Client: What is the starting design, and how does it sit on the target?

Consultant: It is a 64-residue minibinder against Elicitor-responsive protein 3 from Poales.

Target: MSIHGLILEVRVTGCRKLRDTEFFTRQDPYVVVEYATTKLRTRTCTDGGRNPTFDEKFHIPLIEGLRELNVIVWNSNTLTHDDFIGSGRVYLHKVLTNGYDDSSWPLQTRHMRSAGEVKLIMHVDVSAMVRD

Starting binder: MEEIKKLAEEVLKSYKEAKEELEKTGDYNNPDYIYSQDKDGKIPWAYSKKTQKLTKKLLKKALQ

Structure prediction before any mutation:
């Protein structure tokens, strides 16, 4: 549910130093963004390996009091289940104070070990606050 | 509520002006501007010093 017409623009630019889930080929990462009931994914970066690029934008209605979102990174497989690479929590304090936040966020395995990082450029879009 | 809508109008105007100025001049190293540039070189949004001040004011009021 949108608060005062505020929309969070989340641009997933890429990842770095991702945990590698494949031995013989480059992995095919994609990023899932979760915010309350909203669940969005990037396209798959085929042969993206450890340092995929996406440069994909999402527009997510802000919810009052919910000042964090989650990112989950998967390796896409054609014939088997996708492999979990890592996940991270993204805090919205800076973007909600300044209107923008251009940062990298750590990713961790299920055993709390480093799985790399994801780069997000976030921006608060206020245009809906002025519409008829 | 009217104050918030009017402030949002000022924010939108200011960042459109900032975006146009950056695209026209090409002065992408100017420390007075904060912006994002996509892979095609286009600038989807830009903040001048005026934009930064107005945006902080708007968000403080809207998110109290």
């Amino acid at each position: 549910m949108s608060i005062h017409g505020l929309i969070l623009e989340v641009r997933v630019t890429g990842c770095r130093k991702l945990r590698d889930t494949e031995f013989f080929t480059r992995q095919d990462p994609y990023v899932v963004v979760e915010y309350a009931t909203t669940k969005l994914r990037t396209r798959t970066c085929t042969d993206g390996g450890r340092n995929p690029t996406f440069d994909e934008k999402f527009h997510i209605p802000l919810i009052e009091g919910l000042r964090e979102l989650n990112v989950i990174v998967w390796n896409s497989n054609t014939l088997t289940h996708d492999d979990f690479i890592g996940s991270g929590r993204v805090y919205l304090h800076k973007v909600l104070t300044n209107g923008y936040d251009d940062s990298s966020w750590p990713l961790q395995t299920r055993h709390m070990r480093s799985a790399g990082e994801v780069k997000l450029i976030m921006h608060v879009d206020v245009s809906a606050m002025v519409r008829d | 509520m009217e104050e918030i809508k009017k402030l949002a109008e000022e924010v939108l105007k200011s960042y459109k002006e900032a975006k146009e100025e950056l695209e026209k001049t090409g002065d992408y190293n100017n420390p007075d501007y904060i912006y994002s540039q996509d892979k095609d070189g286009k600038i989807p949004w830009a903040y001048s010093k005026k934009t930064q001040k107005l945006t902080k004011k708007l968000l403080k009021k809207a998110l109290q």

All structures and binding changes here are computed, with no confirmation by measurement. The binder's first helix lies against target V126, S127, M129 and V130. Its two strands reach target R11, G99, Y100 and H123, and its second helix rests L58, L59 and L63 on a hydrophobic patch that includes target L6, L96 and V126. Each variant is compared with the template, the best design so far.

Client: With I34→V, Y47→H and A62→V in the binder, is the complex more or less stable?

Consultant: About equally stable, as predicted, so the template stays. H47 keeps the hydrogen bond to target H123 but gives up tyrosine's contacts with G99 and Y100. V34 still meets target Y100, and V62 fits more closely against L6 and M129, which may compensate.

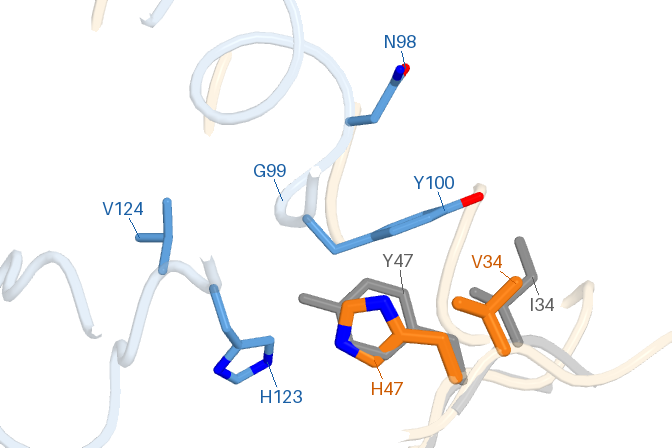
Y47→H and I34→V near target G99, Y100 and H123, with old side chains gray, new ones orange and target residues blue. Throughout, dashed lines are the polar contacts of just the one model drawn; the text follows the consensus of the predictions, so the two can differ.

Client: Are L12→F, Y47→H and A62→G harmful or helpful?

Consultant: Harmful, the prediction says. F12 keeps leucine's partners and H47 behaves as before, but the second helix loses contacts with target L6 and M129. Glycine may loosen that helix, though it is not tested alone.

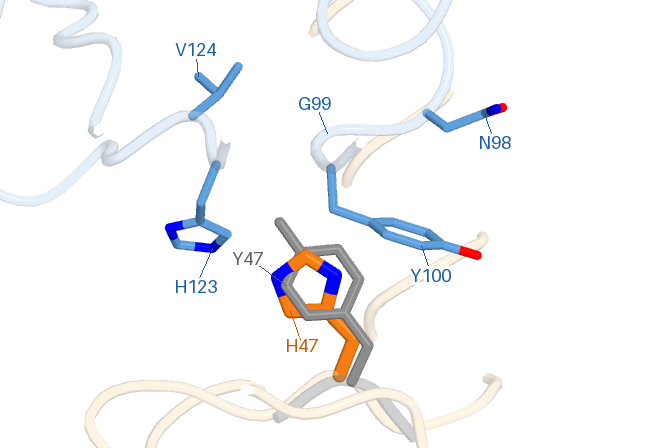
Y47→H beside target G99, Y100 and H123.

Client: Do E9→D, D38→P and L59→G give better affinity than the template has?

Consultant: No, far poorer predicted affinity, with no reliable placement on the target. Glycine removes the side chain that sat against target L6, L96 and V124. That is a plausible cause, but proline could also distort the binder's loop.

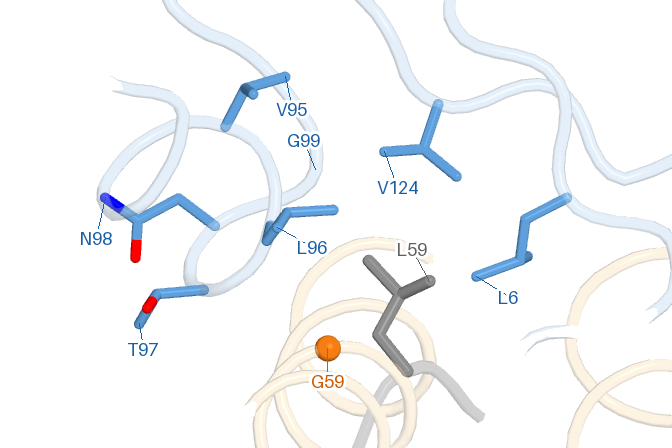
L59→G near target L6, L96 and V124.

Client: Do A8→M, W45→L and Y47→Q weaken binding?

Consultant: Yes, in the model they do. The binder shifts, and L45 lacks tryptophan's hold on target Y100 and H123. Q47 hydrogen-bonds to target V124 and D125, while M8 moves from M129 to G5, L6 and V126. The first helix loses its contacts from E9 and L12 to target V130.

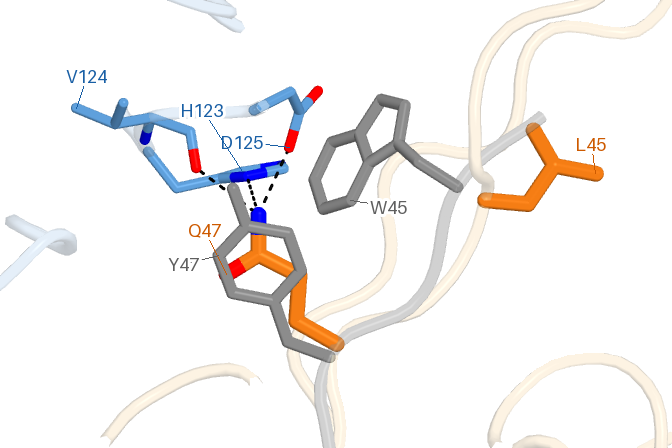
Y47→Q and W45→L near target H123, V124 and D125, with the old binder laid onto the new pose.

Client: Up, down or flat: what do E9→F, V11→F and Y47→N do to binding?

Consultant: Predicted binding goes far down. The phenylalanines keep the old partners, target V130 and V126, but N47 makes no lasting contact, and the first strand loses its hydrogen bonds to target R11. The blame cannot be divided.

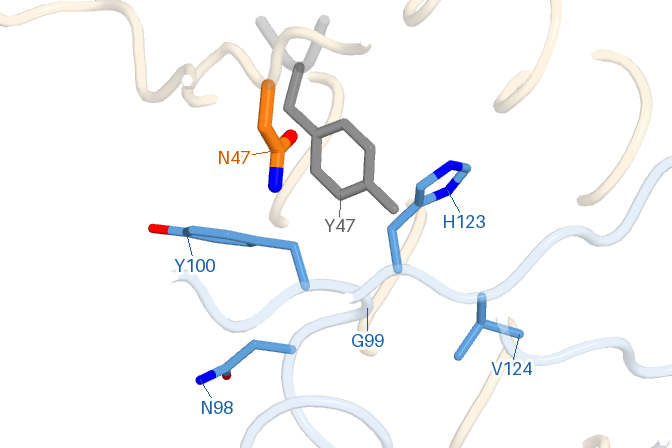
Y47→N beside target G99, Y100 and H123.

Client: Would K5→R, A8→Y and T55→Y make the complex more or less stable?

Consultant: Much less stable, by prediction, with no dependable pose. A8 lay against target M129, and T55 only grazed N98 and G99. Tyrosines may be too bulky for those spaces.

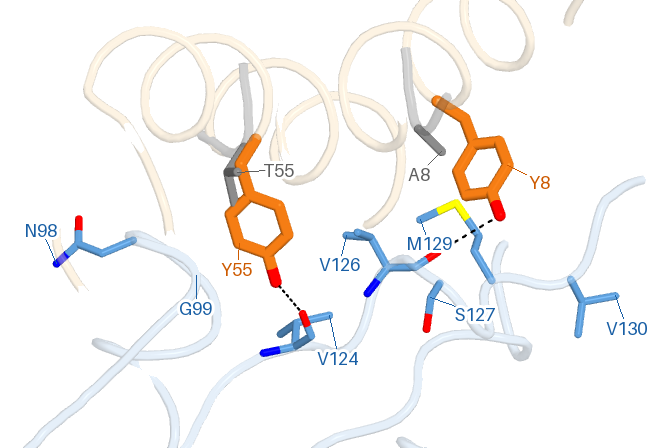
T55→Y and A8→Y near target N98, G99, V126 and M129.

Client: Do D38→S, L59→I and L63→P help or harm?

Consultant: They are predicted to harm greatly, leaving the binder's position uncertain. Both leucines covered target L6 and L96, and the backbone of L63 hydrogen-bonded to R67. Proline and the branched isoleucine could upset this end of the helix.

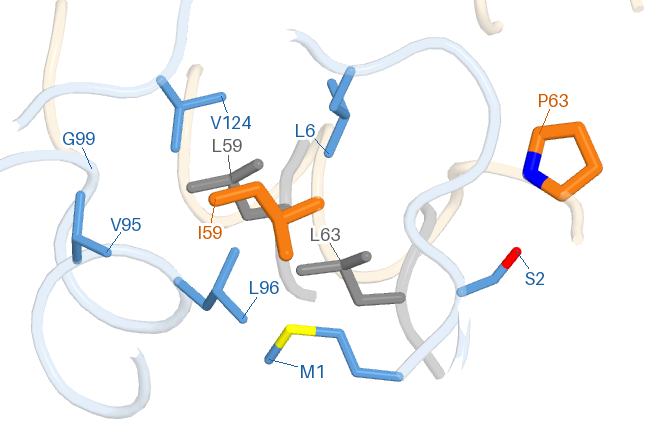
L59→I and L63→P near target L6, L96 and V124.

Client: Does P44→D improve affinity over the template?

Consultant: Yes, predicted affinity is better, and this becomes the template. Proline only brushed target K57, whereas aspartate forms salt bridges with R11 and K57. These apparently outweigh repulsion from the target's nearby E9.

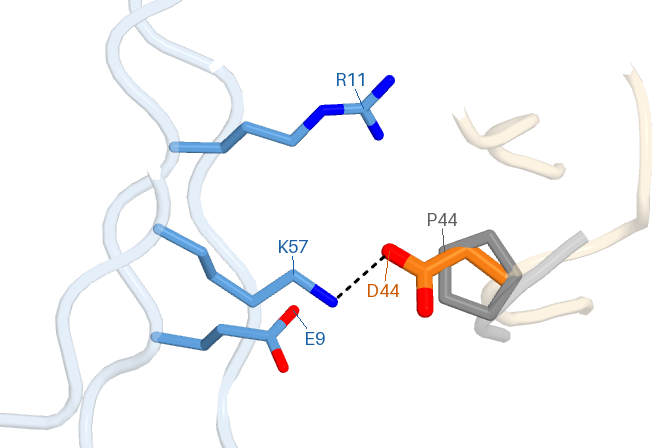
P44→D beside target E9, R11 and K57.

Client: Is binding weakened by A8→V, I34→P and K39→D?

Consultant: Yes, the model expects so, and the template stands. D39 puts a negative charge near target D55, and P34, though still against Y100, suits a strand poorly. V8 reaches more of the target, but binder K5, E9 and V11 lose their contacts, suggesting that it nudges the helix away.

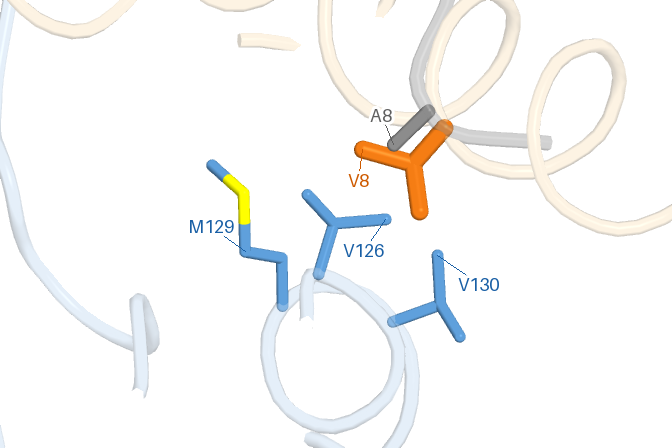
A8→V beside target V126, M129 and V130.

Client: Does A62→I send binding up, down or leave it flat?

Consultant: Flat, as computed, so it is not kept. Isoleucine settles against target I3, L6 and M129, which alanine hardly reached. Binder L58 loses M129, however, so one contact may simply replace another.

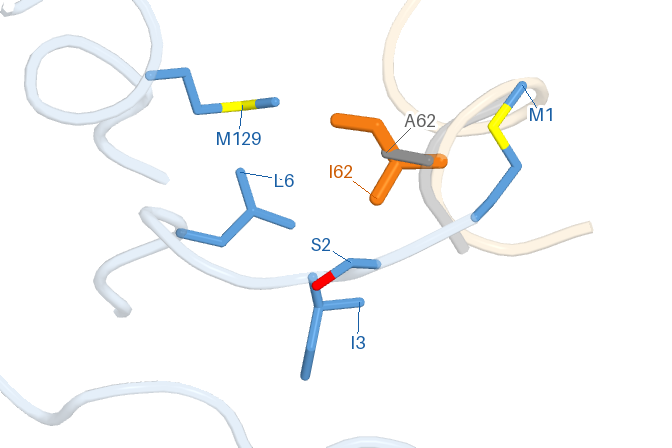
A62→I beside target I3, L6 and M129.

Client: With Y47→I, is the complex more or less stable?

Consultant: About equally stable in the prediction, leaving the template unchanged. Isoleucine keeps contact with target Y100 but drops the hydrogen bonds to G99 and H123, while binder Y15 takes up H123. Tyrosine's hydrogen bonds therefore seem dispensable here.

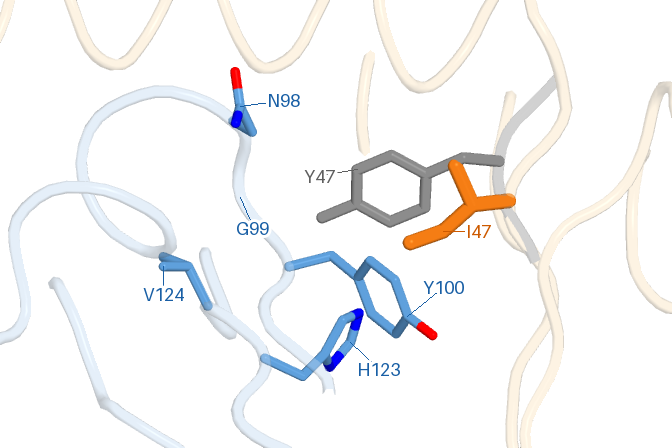
Y47→I beside target G99, Y100 and H123.

Client: Are V11→I, Y15→E and K61→L harmful or helpful?

Consultant: Helpful, by prediction, and all three enter the template. E15 hydrogen-bonds to target H123, which Y15 only skimmed, while Y47 loses its bond there. I11 stays on target V126, L61 just reaches M1, and binder I4 and A8 gain contacts with target M129 and V126. The first helix may sit better, but no single substitution can claim the gain.

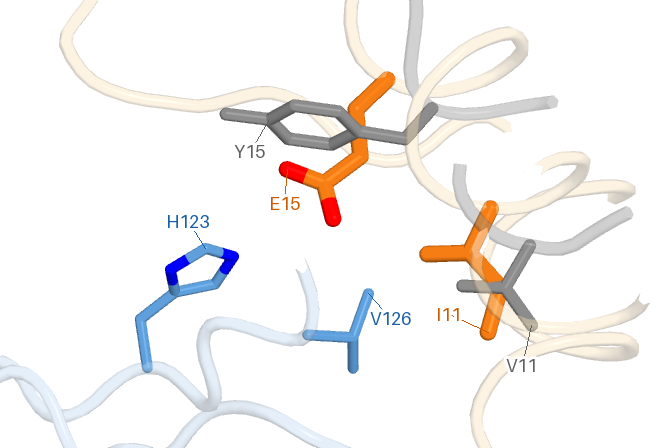
V11→I and Y15→E beside target H123 and V126.

Client: Does L58→Q give better affinity than the template has?

Consultant: No, far poorer predicted affinity, and no trustworthy pose emerges. Leucine lay against target V126 and M129, and a polar amide probably suits that greasy surface badly. Here one substitution alone is responsible.

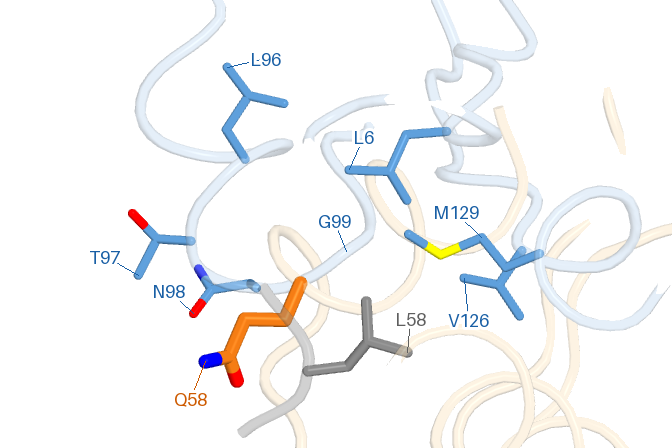
L58→Q near target V126 and M129, with the variant laid onto the earlier design's pose.

Client: Do D44→Q, W45→S and Q64→I weaken binding?

Consultant: Yes, greatly, according to the model. Neutral Q44 forfeits the salt bridges to target R11 and K57, and S45 leaves Y100, I121 and H123 without the tryptophan ring. Binder Y47 also loses target G99. New contacts from I64 to target I3 and L96 apparently cannot compensate.

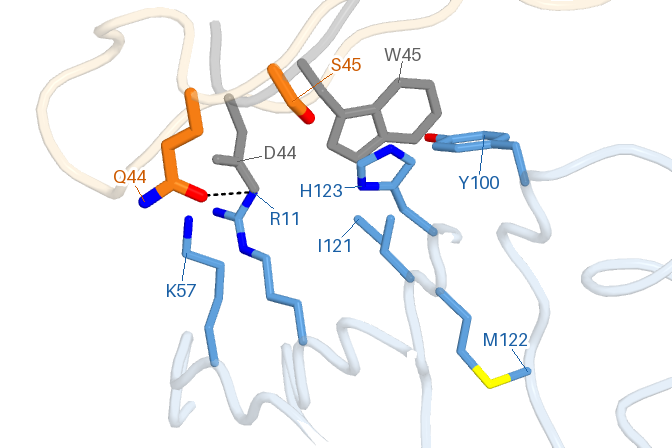
D44→Q and W45→S near target R11, K57, Y100, I121 and H123.

Client: Up, down or flat for M1→N, K42→N and T55→V in the binder?

Consultant: Up, as predicted, and all three join the template. The contacts do not explain it: positions 1 and 42 have no persistent partner before or after, and V55 grazes target N98 and G99 just as threonine did.

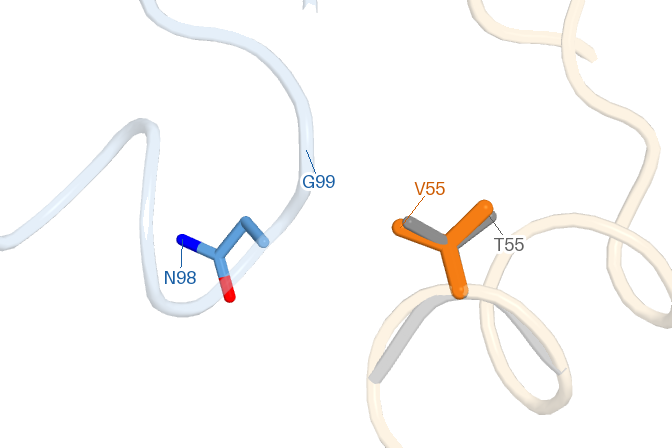
T55→V beside target N98 and G99.

Client: Would Y47→I, V55→T and A62→V leave the complex more or less stable?

Consultant: About equally stable, the model suggests, so the template holds. I47 again keeps only target Y100, V62 meets M129, and T55 remains marginal. Restoring threonine shows no clear cost in this company, so V55 cannot be credited with the previous gain.

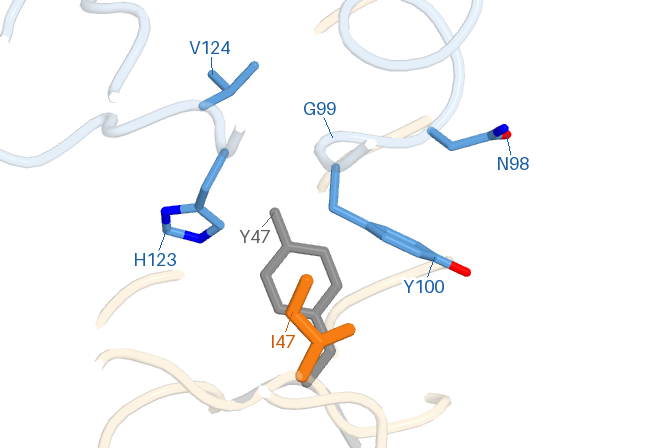
Y47→I beside target G99, Y100 and H123.

Client: Are Y35→F, D44→S and Y47→P harmful or helpful?

Consultant: Very harmful, by prediction. S44 loses the salt bridges, P47 loses target G99, Y100 and H123, and binder E15 no longer bonds to H123. Position 35 stays out of contact. Both the missing charge and a proline within the strand are likely contributors.

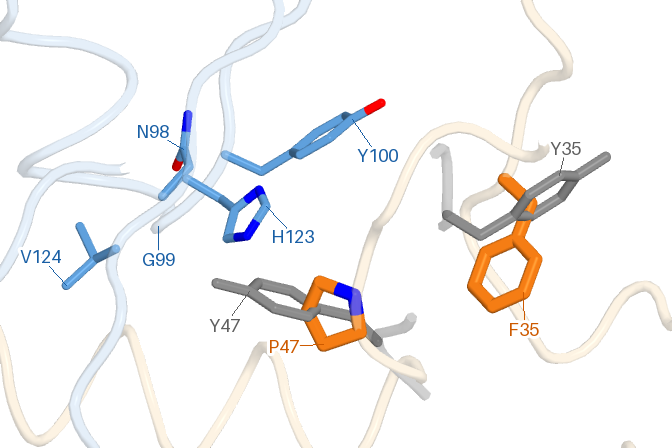
Y47→P and Y35→F near target G99, Y100 and H123.

Client: Which design comes out best?

Consultant: The one carrying M1→N, V11→I, Y15→E, K42→N, P44→D, T55→V and K61→L. It is predicted to bind far better than the start, with a confidently modelled interface.

Final binder: NEEIKKLAEEILKSEKEAKEELEKTGDYNNPDYIYSQDKDGNIDWAYSKKTQKLVKKLLKLALQ

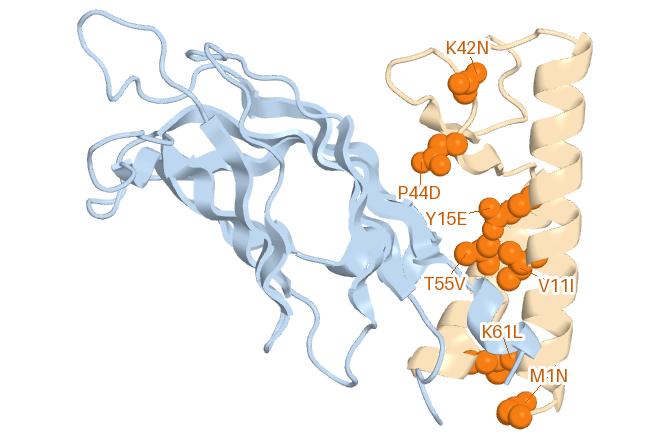
The whole final complex, with the target pale blue, the binder pale orange and side chains that differ from the start as orange spheres.

Client: What does this target want from a binder?

Consultant: The predictions favor aspartate at binder position 44, facing target R11 and K57, and leucine at 58, against V126 and M129. Single substitutions support both. Evidence from combined changes favors keeping L59 and L63 on target L6 and L96, W45 over Y100, I121 and H123, and a small A8. It also supports hydrophobic I11 and L12 near target V126, with E15 bonding to H123.

Position 47 tolerates tyrosine, isoleucine or, in one combination, histidine, and extra bulk at 62 brings no clear predicted benefit. The predictions argue against a polar residue at 58 and, less directly, against glycine or proline in the contacting helices and strands, tyrosines at 8 and 55, and a negative charge beside target D55.